The binder covers a mixed surface on a hydrogenase maturation protease from Planctomycetota. Helices bearing charged side chains flank leucine-containing strands, and loops line the edges. The starting minibinder, 89 residues long, meets this surface mainly through its first and fourth helices.

Target sequence: MKSGALDHLILVVVGASLRGEMMDRPLGYRIADEIRQRLGKTSLWQTLVISDVLYLNDQRLTCLPTVSIGGPGVNNLAGVLYRELSPVLTVDGVLVVQMDPDQQDHRCSLWGMNHEQTVEALELFLKLGHLDHFLAGVTGQTQVK

Starting binder: SDFAEVLIEFLFSLSIPGVDPEEPVERMEEEAEKVEEEYKKMDDDEEIKEEIEKLKELVEEMKENIDDIYEYFYIKEEIIAVVIDMLDQ

Modelled complex:
Amino acid sequence: MKSGALDHLILVVVGASLRGEMMDRPLGYRIADEIRQRLGKTSLWQTLVISDVLYLNDQRLTCLPTVSIGGPGVNNLAGVLYRELSPVLTVDGVLVVQMDPDQQDHRCSLWGMNHEQTVEALELFLKLGHLDHFLAGVTGQTQVK
Amino acid sequence: SDFAEVLIEFLFSLSIPGVDPEEPVERMEEEAEKVEEEYKKMDDDEEIKEEIEKLKELVEEMKENIDDIYEYFYIKEEIIAVVIDMLDQ
């Protein structure tokens, strides 16, 4: 494989629906900004926000580090990850943060039962240091703000 | 490496938050010009040249569809796919 640029790409995946594009894509941009800030301007790592349709239909992408945003009702990747990842945080069964605590699987999933709770899942992912843990696993480096 | 770096910066033009299509399109046009300028410094590559022409056409199409948010997002995804194809080379 000749593509070094894909080797340093982190994906943020949202649902390919009006709700996914209007509500969750802005959250995807927000977390992409948080990633960029933590990795720094000189990092080889870049982020890209894409739909679940593009992600699931391109095998070159499914092996890349990934943050999925939005529940299974709007994001098919969330449905896949629900069965494959353990939760690191749940609140009364309505708020989900899934991530491999050993960072052998570099995919994670953030959602709630509605948009406001998906925002809260993202906030907790940031506040509790889960994004920092994810990035340390993906890059092999401890993040410094 | 320089070409891949310019493509990565073009991808960042797609990460601007919100529903303000005009601002993202202006940045996208500026970054697409940089992609073409960087390509001109390289040896000819028919596949990359065709992808750059497609990229430019899609940016114009996105600009023409700024008032149709469904079409705007659809075209945006096509642009991302073209960029991914160029990065994979």

All structures and binding effects described here are computed, not measured. Each variant is built on the running best, initially the starting binder. Mutations always refer to the binder, and the residues they contact belong to the target.

## Variant 1: positions 12, 14, 73 and 88

Applied to the running best, Phe12Leu + Leu14Asn + Phe73Leu + Asp88Ser is predicted to be binding-neutral. The binder shifts: position 12 moves from target Arg36 to Gln46, position 14 loses its backbone hydrogen bond to Tyr29, and Leu73 stays against Glu21. Ser88 replaces a salt bridge to Arg60 with a hydrogen bond, perhaps preserving some of its value. The variant is not retained.

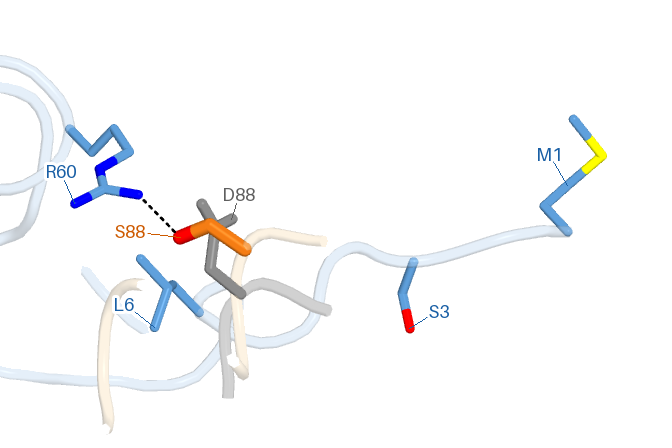
Asp88Ser near Leu6 and Arg60, with the old side chain gray, the new one orange and target residues blue. In every panel, a dashed line is a polar contact in that particular model; only those that persist from model to model count as bonds in the text.

## Variant 2: positions 69 and 84

Introducing Ile69Thr + Ile84Val leaves predicted affinity about the same. Position 69, previously without a steady partner, now brushes target Leu18 and Met22, while the shorter Val84 only grazes Leu48 and Leu61, against which isoleucine packs. This looser fit seems tolerable, but the starting binder stands.

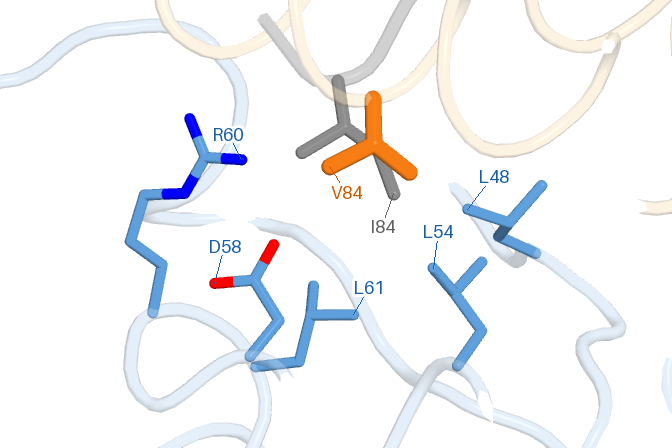
Ile84Val beside target Leu48, Asp58, Arg60 and Leu61.

## Variant 3: positions 84 and 87

Ile84Leu + Leu87Arg likely disfavors complex formation, according to the model. The original helix 4 residues rest on target Leu48, Leu61 and Ala5, but the variant has no reliable placement. A charge facing nonpolar Ala5 may be costly, although the two mutations cannot be separated.

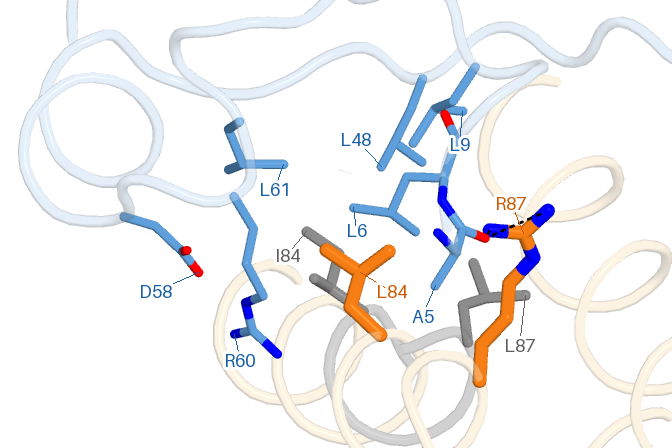
Ile84Leu + Leu87Arg near target Ala5, Leu6, Leu48 and Leu61.

## Variant 4: positions 11, 17, 77 and 84

On the running best, Leu11Ile + Pro17Phe + Glu77Ile + Ile84Pro is predicted to disfavor binding strongly. No dependable complex emerges. Isoleucine cannot reproduce Glu77's salt bridge to target Arg25 or its hydrogen bond to Ser51, and proline, lacking a backbone amide hydrogen, may disrupt helix 4.

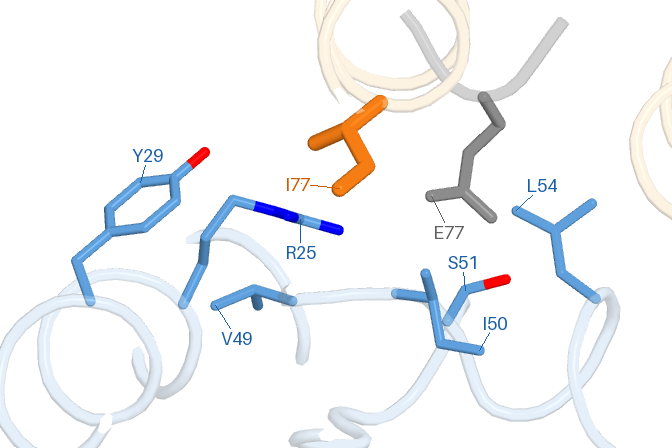
Glu77Ile among target Arg25, Ser51 and Leu54.

## Variant 5: position 12

Introducing Phe12Tyr raises the binder's predicted affinity. Both rings lie against target Arg36, and the added hydroxyl has no evident partner, so the gain may be indirect. Binder Ser15 now hydrogen-bonds to the Val49 backbone, and binder Glu77 and Ile84 reach Leu54 and Leu6, although Glu9 loses its salt bridge to Arg36. This becomes the running best.

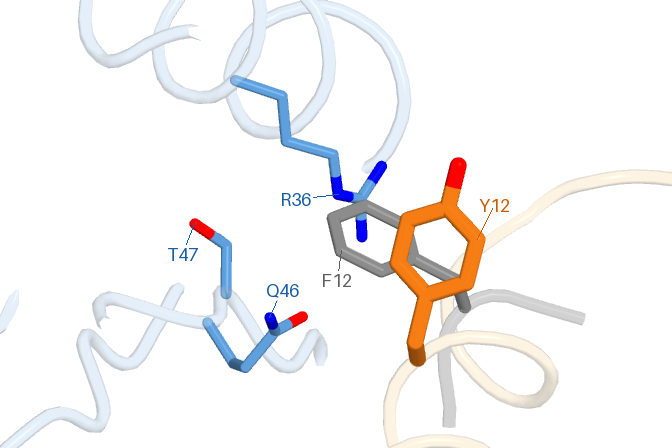
Phe12Tyr beside target Arg36, Gln46 and Thr47.

## Variant 6: positions 12 and 85

Tyr12Phe + Asp85Ile is expected to disfavor complex formation severely. The binder no longer settles convincingly on the target. Since the starting binder docks with Phe12, suspicion falls on Asp85Ile, which removes the charge needed for a salt bridge to target Arg60.

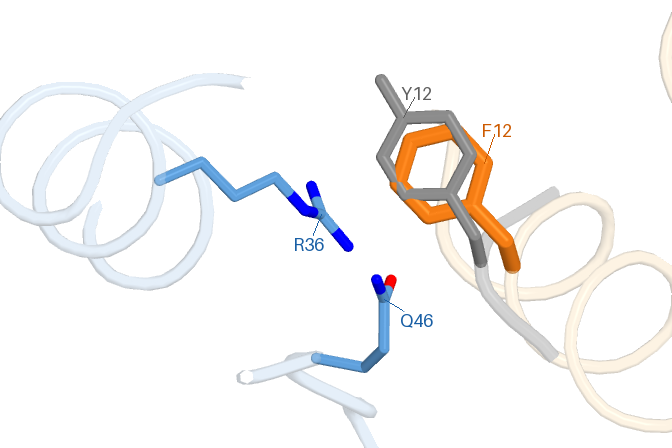
Tyr12Phe near target Arg36 and Gln46.

## Variant 7: position 81

Applied to the running best, Ala81Asp disfavors binding in the model. Alanine only skims target Leu54, whereas aspartate presses against it and forms a salt bridge with Arg60, but also approaches Asp58. Repulsion between the acids, and charge beside a leucine, plausibly outweigh the new bridge.

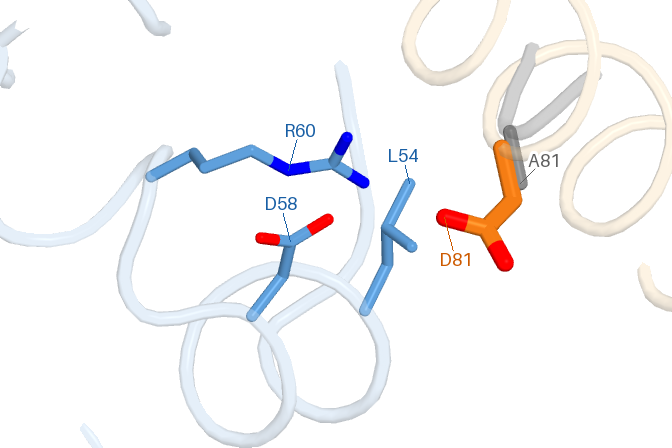
Ala81Asp among target Leu54, Asp58 and Arg60.

## Variant 8: positions 12 and 70

Introducing Tyr12Ser + Tyr70Phe keeps computed affinity roughly level. Ser12 gives up the ring's contact with target Arg36 for a hydrogen bond to Gln46. Phe70 still rests on Leu18, suggesting that this contact needs no hydroxyl. The running best is unchanged.

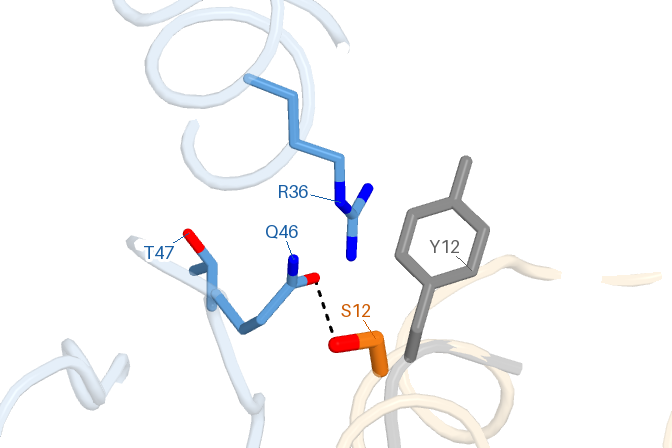
Tyr12Ser beside target Arg36, Gln46 and Thr47.

## Variant 9: positions 12 and 73

Tyr12Ser + Phe73Leu likely hinders complex formation, as modelled. Ser12 again bonds to target Gln46, while Leu73 keeps Glu21 but loses the phenylalanine's contact with Arg25. Binder Ser15 also releases Val49. Each mutation has appeared in a neutral variant, so the cost seems to depend on context.

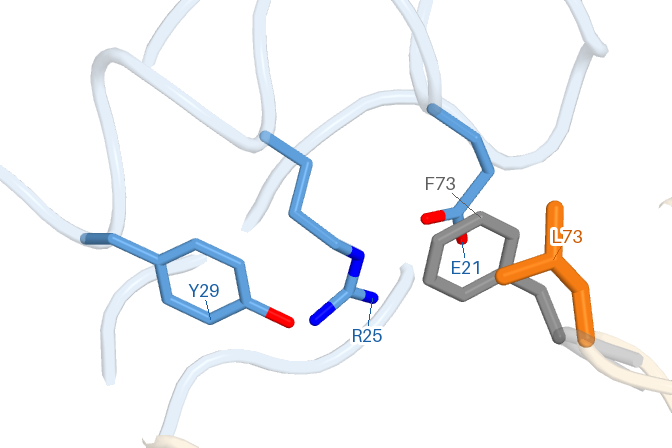
Phe73Leu near target Glu21, Arg25 and Tyr29.

## Variant 10: positions 18 and 77

On the running best, Gly18Glu + Glu77Ser is predicted to be binding-neutral. Ser77 retains target Leu54 but loses glutamate's hydrogen bonds to Ser51. The previously unengaged loop position 18 gains a hydrogen bond to Tyr29, which may compensate. Neither mutation is kept.

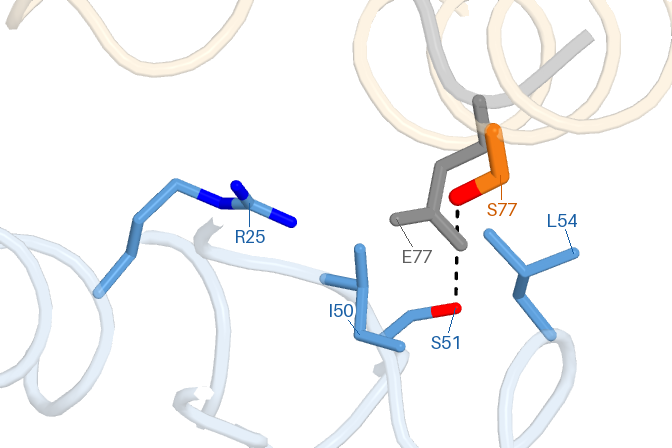
Glu77Ser near target Arg25, Ser51 and Leu54.

## Variant 11: positions 15, 70, 73 and 77

Introducing Ser15Gly + Tyr70Leu + Phe73Arg + Glu77Ser lowers predicted affinity. The binder moves, and positions 15, 70 and 77 lose their hold on target Val49, Leu18 and Ser51, respectively. Arg73 finds the Ala16 backbone, apparently too little to offset these losses.

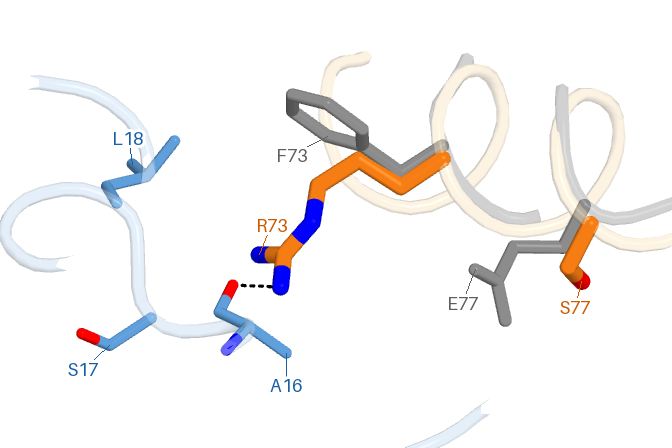
Phe73Arg + Glu77Ser with target Ala16, Ser17 and Leu18, the old binder laid onto the new pose.

## Variant 12: positions 73, 76, 77 and 80

Phe73Glu + Lys76Tyr + Glu77Lys + Ile80Val is expected to weigh heavily against complex formation. In a shifted arrangement, Glu73 has no steady partner, and positions 76, 77 and 80 all gather on target Leu54, abandoning Tyr29, Ser51, Leu48 and Ile50. The new charges plausibly clash with the original site, placing acid near target Glu21 and base near Arg25.

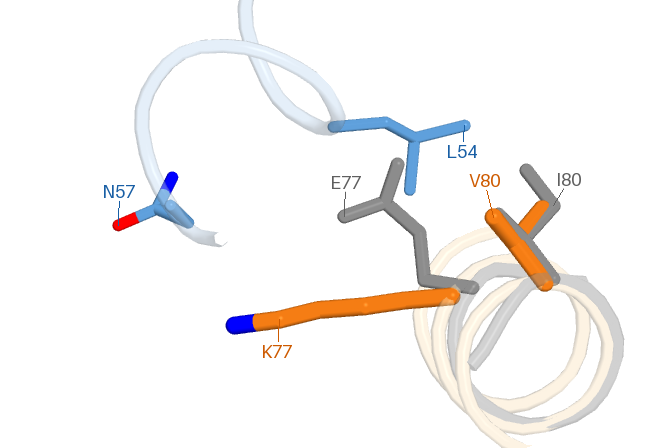
Glu77Lys + Ile80Val with target Leu54 and Asn57, the old binder laid onto the new pose.

## Variant 13: positions 12 and 77

Applied to the running best, Tyr12Phe + Glu77Ser is computed to disfavor binding. The ring at 12 moves from target Arg36 to Gln46, and Ser77 scarcely reaches Ser51 or Leu54. Undoing the earlier tyrosine gain and losing the Ser51 hydrogen bonds could both contribute.

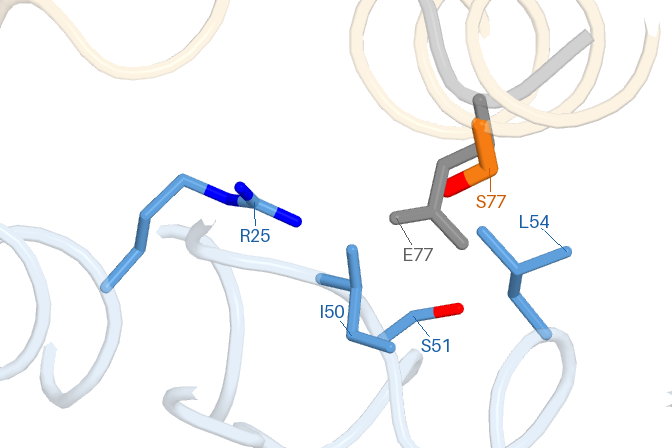
Glu77Ser beside target Arg25, Ile50, Ser51 and Leu54.

## Variant 14: position 87

Introducing Leu87Val lowers the binder's modelled affinity. Valine keeps target Ala5 and adds Leu6, so the contacts do not explain the loss. Its weaker preference for helices is one possible cause.

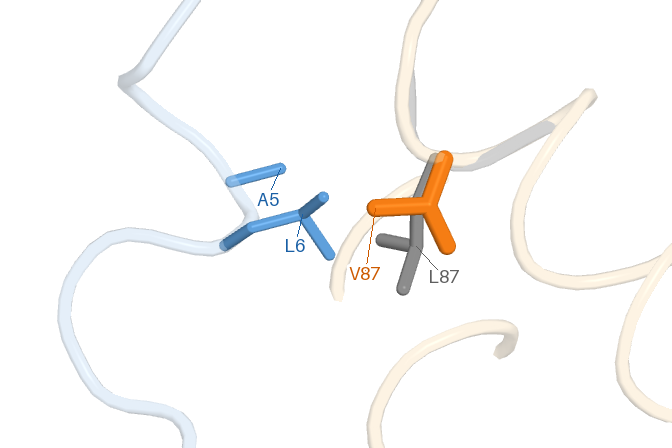
Leu87Val beside target Ala5 and Leu6.

## Variant 15: positions 15, 19, 73 and 81

Ser15Gly + Val19Pro + Phe73Arg + Ala81Val likely favors complex formation, by prediction. Arg73 adds a salt bridge to the packing on target Glu21, despite lying near Arg25. Gly15 exchanges serine's bond to Val49 for a backbone hydrogen bond to Arg36, while Pro19 makes no steady contact and Val81 only light ones. Unlike variant 11, this one keeps binder Glu77 and Tyr70, which may help position the arginine. All four mutations carry forward.

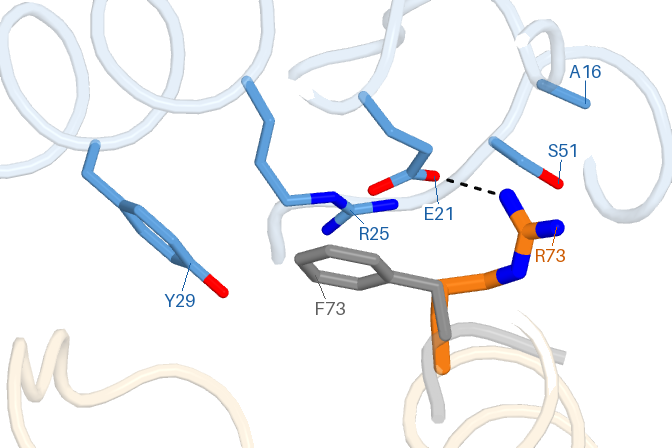
Phe73Arg among target Ala16, Glu21 and Arg25.

## Variant 16: positions 8, 16, 70 and 84

On the running best, Ile8Leu + Ile16Tyr + Tyr70Leu + Ile84Leu is predicted to favor binding. Leu84 extends its packing from target Arg60 to Leu6 and Leu61, and its backbone hydrogen-bonds to Arg60. Leu70 loses a hydrogen bond to Leu18 but lies against both it and Glu21. Leu8 loosens from Ala5, and Tyr16 has no steady partner. Broader packing may explain the gain, and leucine's acceptance at 84 points toward Arg87 as the problem in variant 3. This is the new running best.

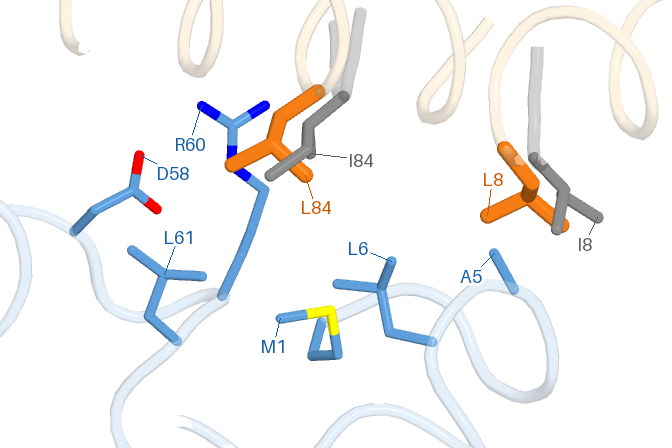
Ile84Leu + Ile8Leu near target Ala5, Leu6, Arg60 and Leu61.

## Variant 17: positions 8, 15, 69 and 77

Introducing Leu8Phe + Gly15Phe + Ile69Leu + Glu77Arg sharply lowers predicted affinity. No trustworthy placement remains. Arginine at 77 would turn the salt bridge with target Arg25 into repulsion, and a ring at 15 may crowd the space by Tyr29, Arg36 and Leu48.

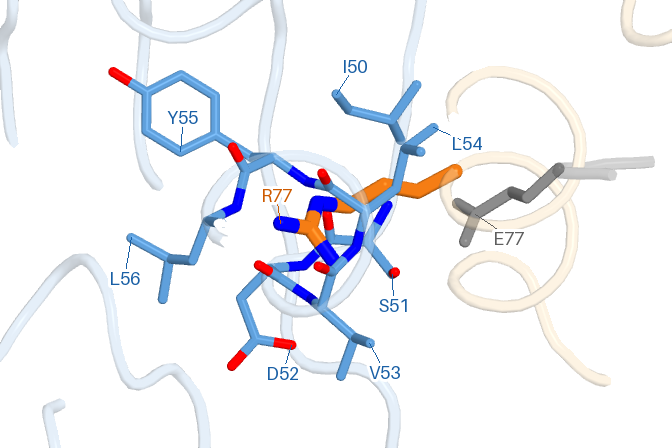
Glu77Arg near target Ile50, Ser51 and Leu54, the variant laid onto the earlier design's pose.

## Variant 18: positions 14 and 62

Leu14Phe + Met62Ala is expected to favor complex formation. Leucine only brushes target Leu48, whereas Phe14 packs against it and forms a main-chain hydrogen bond with Val49. Position 62, in helix 3, has no steady target contact either way, so the larger ring is the likelier cause, though it is not tested alone. Both mutations are kept.

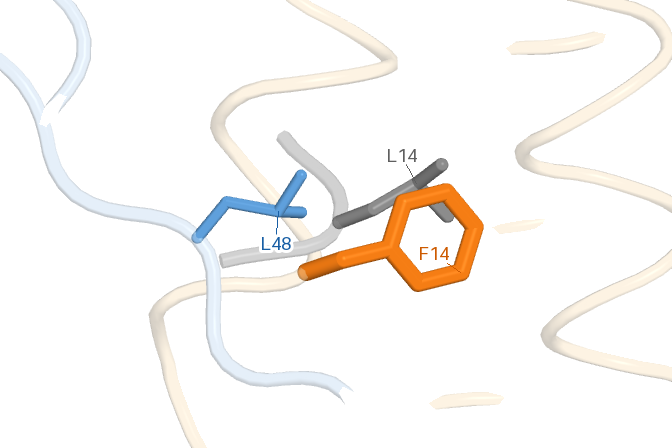
Leu14Phe beside target Leu48.

## The resulting design

Variant 18 is the overall best, combining the mutations of variants 5, 15, 16 and 18. It is predicted to bind far better than the starting design, with a confidently modelled interface.

Final binder: SDFAEVLLEFLYSFGYPGPDPEEPVERMEEEAEKVEEEYKKMDDDEEIKEEIEKLKELVEEAKENIDDILEYRYIKEEIIVVVLDMLDQ

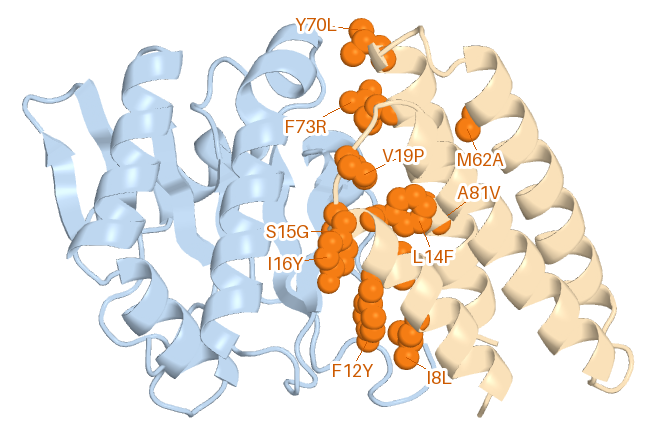
The final complex, with the target pale blue, the binder pale orange and side chains that differ from the start as orange spheres.

On helix 1 and the following loop, the predictions favor nonpolar Leu11 and Phe14 against target Leu48, and Tyr12 beside target Leu9 and Gln46. Position 15 is small, with its backbone bonded to target Arg36, while binder Tyr16 and Pro17 cover Arg36 and Tyr29.

Along helix 4, they favor complementary charges: binder Arg73 for target Glu21, Glu77 for Arg25 and Ser51, and Asp85 and Asp88 for Arg60. Aliphatic side chains fill the intervals, with binder Ile69 and Leu70 on target Leu18, Ile80 on Leu54, and Leu84 on Leu6 and Leu61.

The predictions argue against an acid at binder position 81 and valine at 87. More tentatively, because these changes occur only in combination, they also disfavor positive charge at 77 or 87, acid at 73, loss of the acid at 85, bulk at 15 and proline at 84.